Biochemist: The target is an SCP2 domain-containing protein from Chloroflexota: MPLTIAELMSKMPGAFLPEKATGVDAVVHFKFTGTEPGEWNATIREGKCEVAQGIPRKEPNMTLTADSADYIKIFTGELDGMKAFMEGKIKLGGDLNLAMKLMQMFKIR

The starting binder is a nanobody: QLQLVESGGGLVQAGGSMRLSCAASRNDDNIIVGWHRQAPGKQRELVAKILRESIYYADSVKGRFTISRDNTKNTVYLQMNSLKVEDTAVYYCAAEDVKTGKDYWGQGTQVTVSS

Numbering each chain sequentially, how does it sit?

Structural biologist: Its CDR2 lies against a helical patch around the target's F85, M86, L96 and M100, helped by I32 of CDR1. CDR3 reaches the target's L92 and G94, in a strand and a loop. Every structure and outcome here is computed, and none is measured. The best design so far is our baseline.

Biochemist: I'm thinking about Y56M in the binder's CDR2, where tyrosine rests on the target's M86 and E87. Worth it?

Structural biologist: Probably not; binding is predicted to fall. The candidate has no reliable pose, but methionine may be a poor substitute for the ring's broad face.

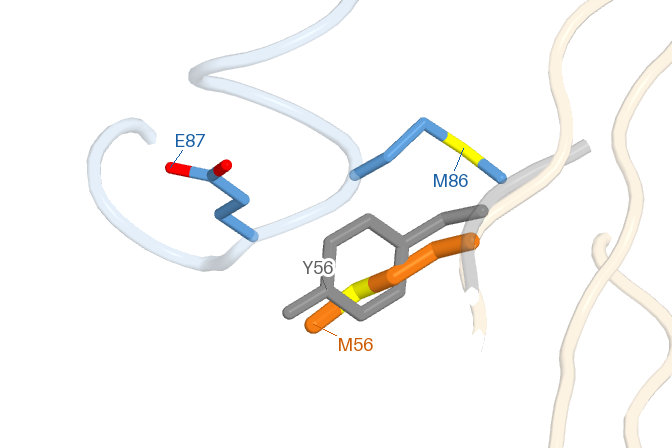
Y56M beside target M86 and E87, with the old side chain gray, the new one orange and target residues blue. The close-ups each come from a single predicted structure, whose polar contacts are dashed; the description keeps to bonds found in a majority of the models.

Biochemist: Binder K49 hydrogen-bonds to the backbone of target M86. Is K49W worse than the baseline?

Structural biologist: Yes, predicted binding is worse. The placement is uncertain, though a rigid indole probably cannot reach that backbone as lysine does.

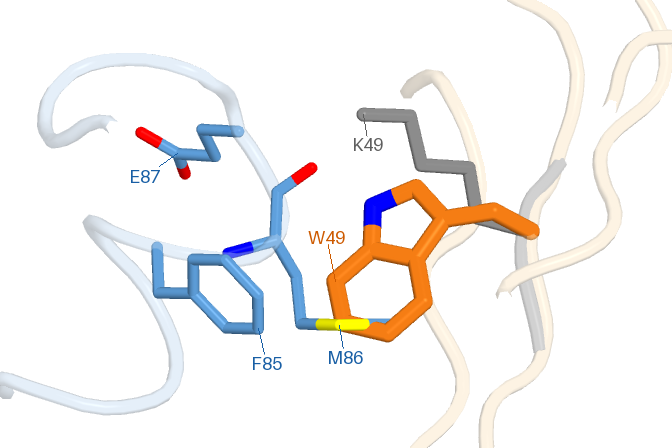
K49W laid onto the baseline's pose, with target F85, M86 and E87.

Biochemist: K99 in CDR3 only grazes target G94. With K99Y as the sole difference, would binding stay the same?

Structural biologist: No, it is expected to decrease. No dependable pose emerges, and so faint an original contact doesn't explain the loss.

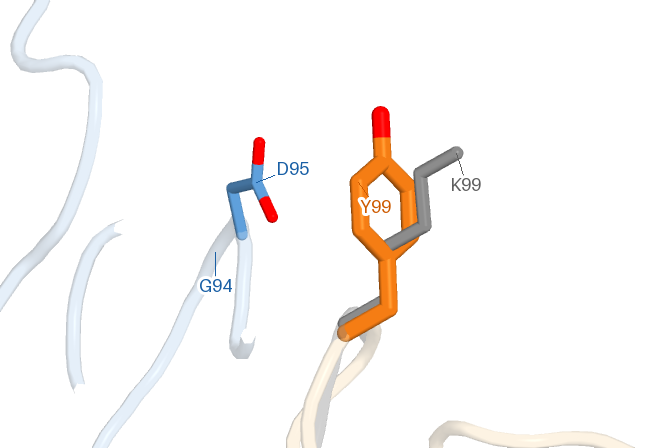
K99Y with target G94 and D95.

Biochemist: Binder R52 lies against target L96 and M100 and hydrogen-bonds to N97. Does R52Q hold on more tightly?

Structural biologist: Seemingly not; its predicted grip loosens. The new contacts are unclear, but glutamine may be too short to do both jobs.

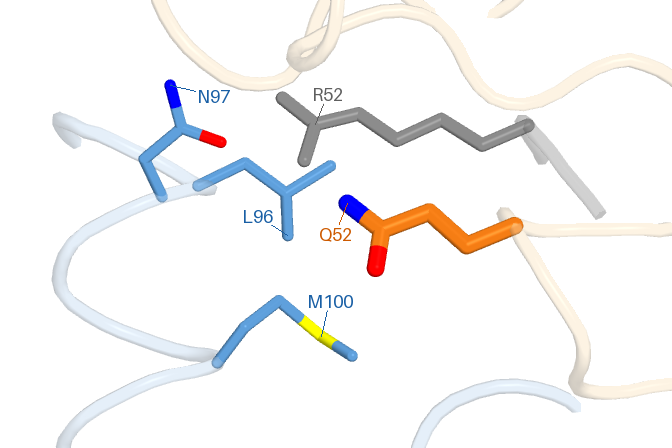
R52Q with target L96, N97 and M100.

Biochemist: Binder L51 nestles among target F85, M86, L96 and M100. Is L51A worth making?

Structural biologist: Probably not; modelled binding drops. The pose is unresolved, though alanine would presumably leave a gap in this hydrophobic cluster.

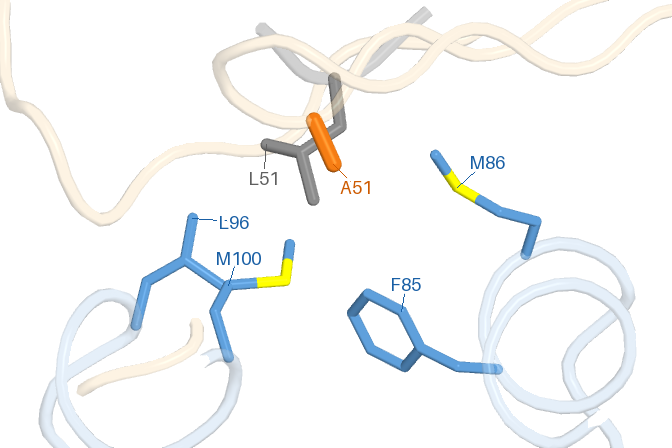
L51A with target F85, M86, L96 and M100.

Biochemist: S54 in CDR2 touches target M86. Does S54F bind worse than the baseline?

Structural biologist: No, it's predicted to bind better. Phenylalanine reaches target M82 and M100 as well as M86, and those flexible methionines probably mould around the ring. This candidate becomes the baseline.

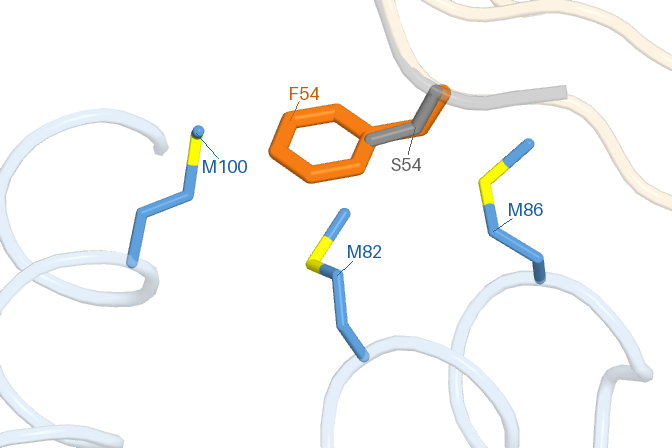
S54F with target M82, M86 and M100.

Biochemist: Binder E96, in CDR3, forms a salt bridge with target K91. Would E96Y leave binding unchanged?

Structural biologist: No, computed binding increases. Tyrosine lies against target K91 and hydrogen-bonds to the backbone of L92, while binder V98 gains contact with target G93. Together these may outweigh a salt bridge that must compete with water. The change is carried forward alongside S54F.

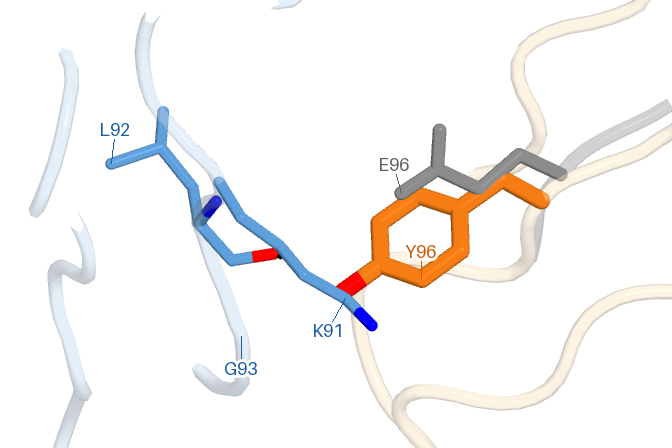
E96Y with target K91, L92 and G93.

Biochemist: Binder I50 just brushes target M86. Does I50M tighten the hold?

Structural biologist: Apparently not; it loosens in the prediction. Methionine makes the same marginal contact, so the interface offers no explanation.

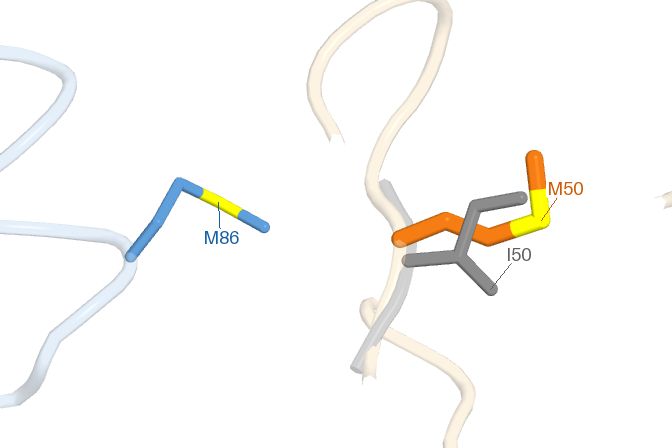
I50M with target M86.

Biochemist: Binder K49 now rests against target M86 besides bonding to its backbone. Is K49Y worthwhile?

Structural biologist: Probably not; a large loss is predicted, with no trustworthy pose. As with tryptophan, a bulky ring seems unable to replace a slender, flexible hydrogen-bond donor.

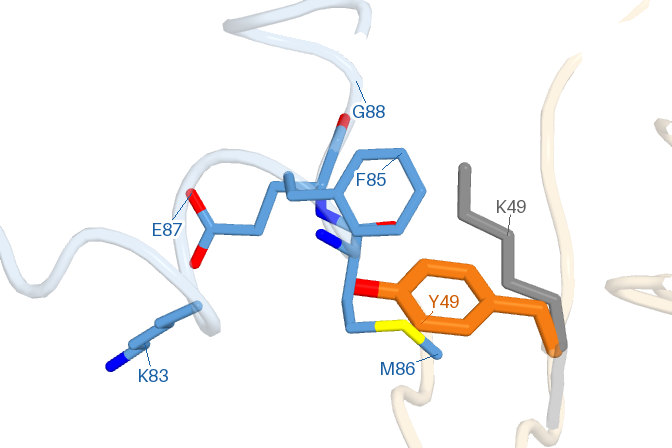
K49Y laid onto the baseline's pose, with target K83, F85, M86, E87 and G88.

Biochemist: Binder L51 currently contacts target F85, M86 and L96. Is L51F worse at binding?

Structural biologist: Yes, far worse by prediction, and it cannot be placed reliably. Since alanine also loses, this spot probably needs leucine's size and shape as well as its hydrophobicity.

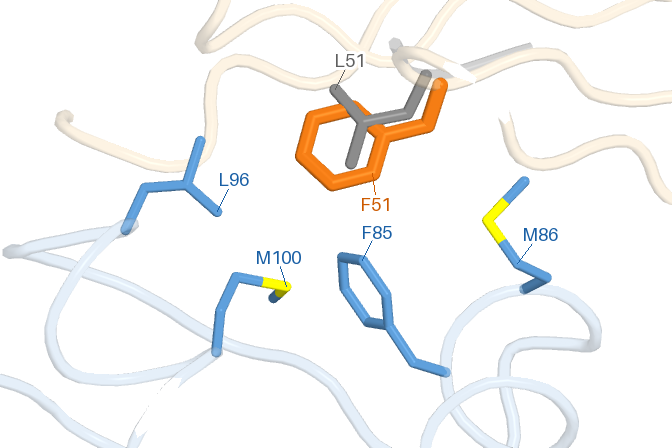
L51F with target F85, M86, L96 and M100.

Biochemist: Binder F54 sits among target M82, M86 and M100. If F54T were the only difference, would binding hold steady?

Structural biologist: No, it is expected to fall sharply. Threonine keeps target M82 and M86 but loses M100. Like serine, it seems too small to span the methionines.

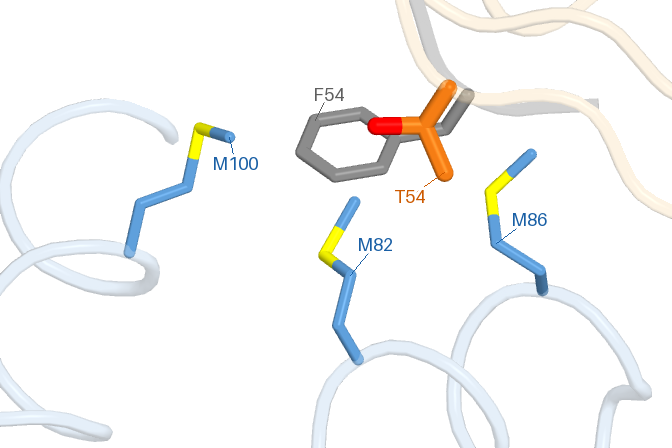
F54T with target M82, M86 and M100.

Biochemist: Binder K99 still skims target G94. Does K99D grip more tightly?

Structural biologist: Seemingly not; the modelled grip is much weaker and the pose uncertain. Reversing the charge might matter, but the contacts don't show how.

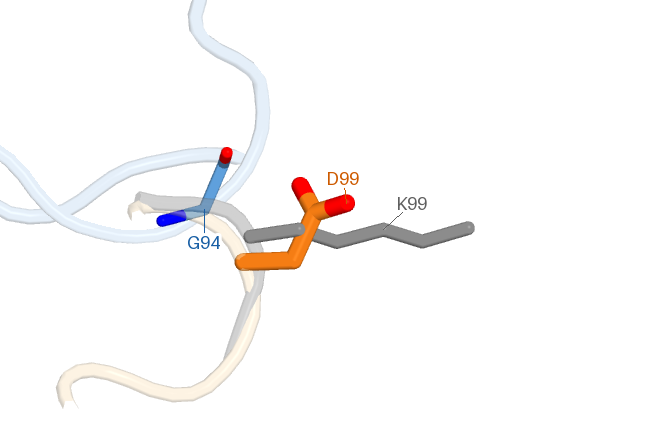
K99D with target G94.

Biochemist: Binder R52 now leans on target L96 and hydrogen-bonds to N97. Would R52Y pay off?

Structural biologist: Probably not; a steep decline is predicted. Without a dependable pose, I can only suggest that a stiff ring cannot follow arginine's path to target N97.

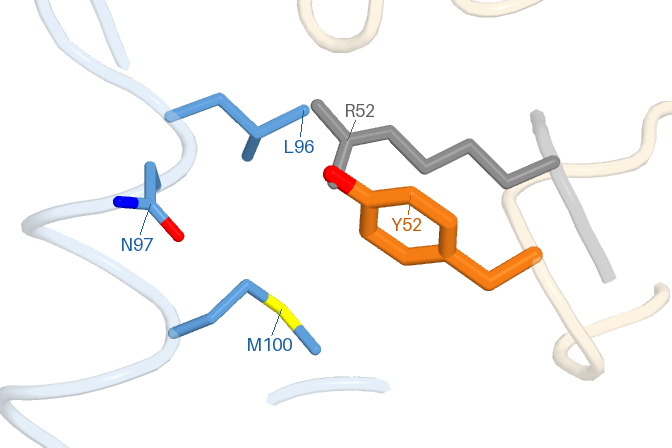
R52Y with target L96, N97 and M100.

Biochemist: Binder V98 touches target L92, G93 and L96, and shares a backbone hydrogen bond with G94. Is V98I worse than the baseline?

Structural biologist: Yes, it's computed to be worse. Isoleucine keeps the hydrogen bond but trades target L92 for F85. Its extra carbon may spoil a close fit against the strand.

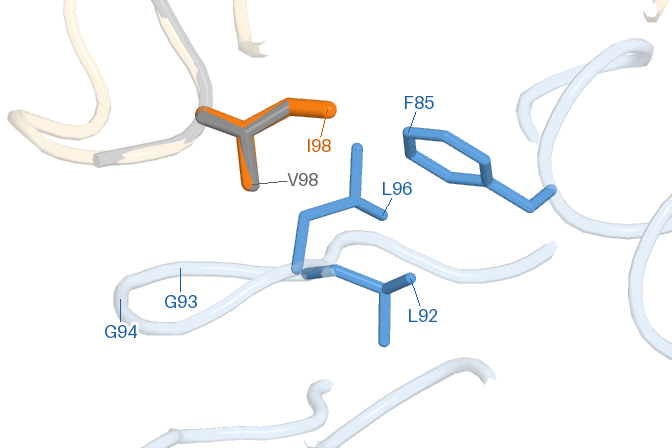
V98I with target F85, L92, G93, G94 and L96.

Biochemist: Would binding stay the same with R52L, replacing the arginine that meets target L96 and N97?

Structural biologist: No, a large decrease is predicted, and the pose is unsettled. Leucine's side chain cannot hydrogen-bond. Taken with glutamine and tyrosine, that suggests the position needs both flexible reach and a polar tip.

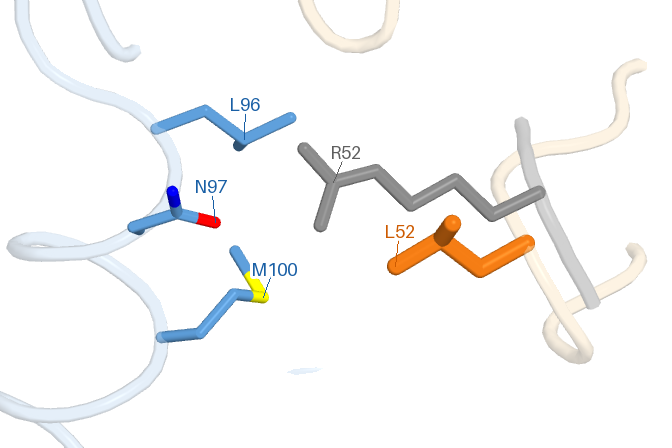
R52L with target L96, N97 and M100.

Biochemist: Does K99N, replacing the lysine that brushes target G94, hold on more firmly?

Structural biologist: Seemingly not; its predicted hold is far looser. Asparagine only grazes target G94, D95 and L96, which explains little. Every replacement here removes a positive charge, so longer-range electrostatics may contribute.

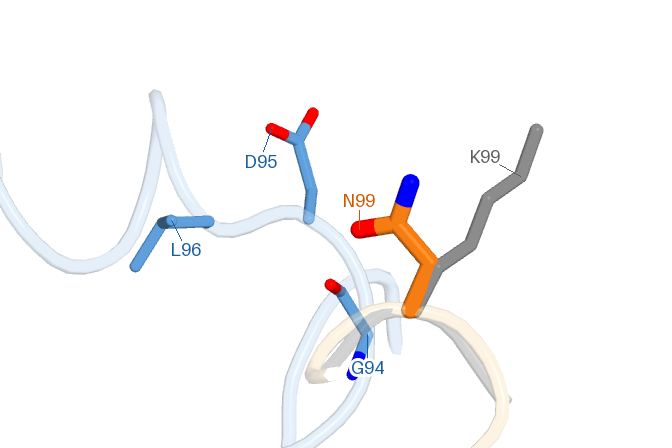
K99N with target G94, D95 and L96.

Biochemist: I'm considering G101D in CDR3, where glycine scarcely meets target K91. Worth it?

Structural biologist: Probably not; predicted binding falls a long way. Aspartate forms a salt bridge with target K91 and binder R52 regains target M100, but binder Y96 loses its packing against K91. The new pairing may draw the lysine from a better partner, or the loop may need glycine's flexibility.

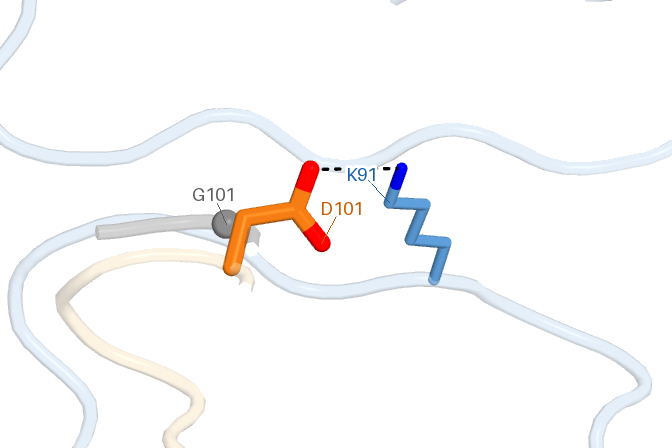
G101D with target K91.

Biochemist: In the baseline, I32 of CDR1 rests on target M86. Is I32L worse at binding?

Structural biologist: No, it's predicted to be better. Leucine contacts both F85 and M86 of the target, although binder V98 loses target L92. Branching farther from the backbone may suit this helical surface. The change is kept.

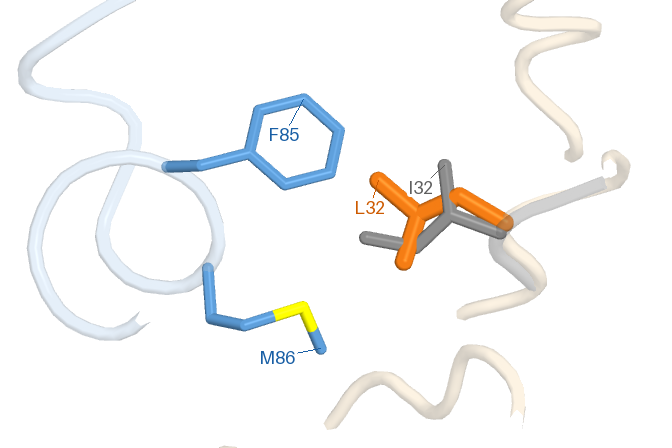
I32L with target F85 and M86.

Biochemist: Which candidate is best overall?

Structural biologist: The one combining I32L, S54F and E96Y. Its interface is modelled with confidence, and it is predicted to bind far better than the start: QLQLVESGGGLVQAGGSMRLSCAASRNDDNILVGWHRQAPGKQRELVAKILREFIYYADSVKGRFTISRDNTKNTVYLQMNSLKVEDTAVYYCAAYDVKTGKDYWGQGTQVTVSS

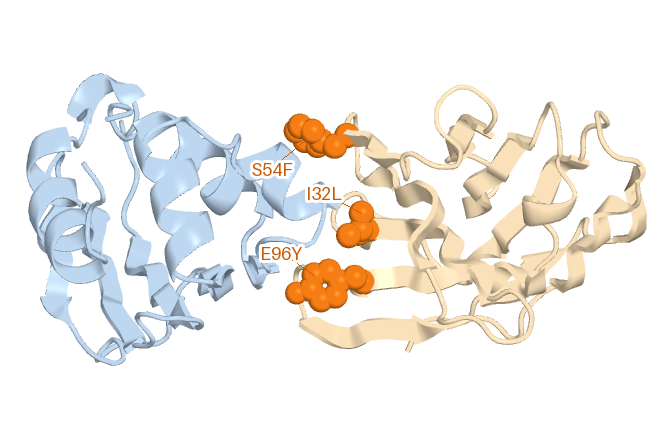
The whole final complex, with the target pale blue, the binder pale orange and side chains differing from the start as orange spheres.

Biochemist: So what does this target want from a binder?

Structural biologist: The predictions favor well-fitted hydrophobic side chains over its helical patch: leucines at binder positions 32 and 51, phenylalanine at 54 among the methionines, and tyrosine at 56. They also favor long, flexible donors, binder K49 and R52, for the target's M86 backbone and N97. Along the strand, they prefer binder Y96 against target K91, and a compact V98 whose backbone bonds to target G94.

They argue against rings at binder positions 49, 51 and 52, smaller side chains at 51, 52 and 54, and giving up Y96's packing for a salt bridge. They also favor leaving binder K99 and G101 alone, however lightly those touch the target.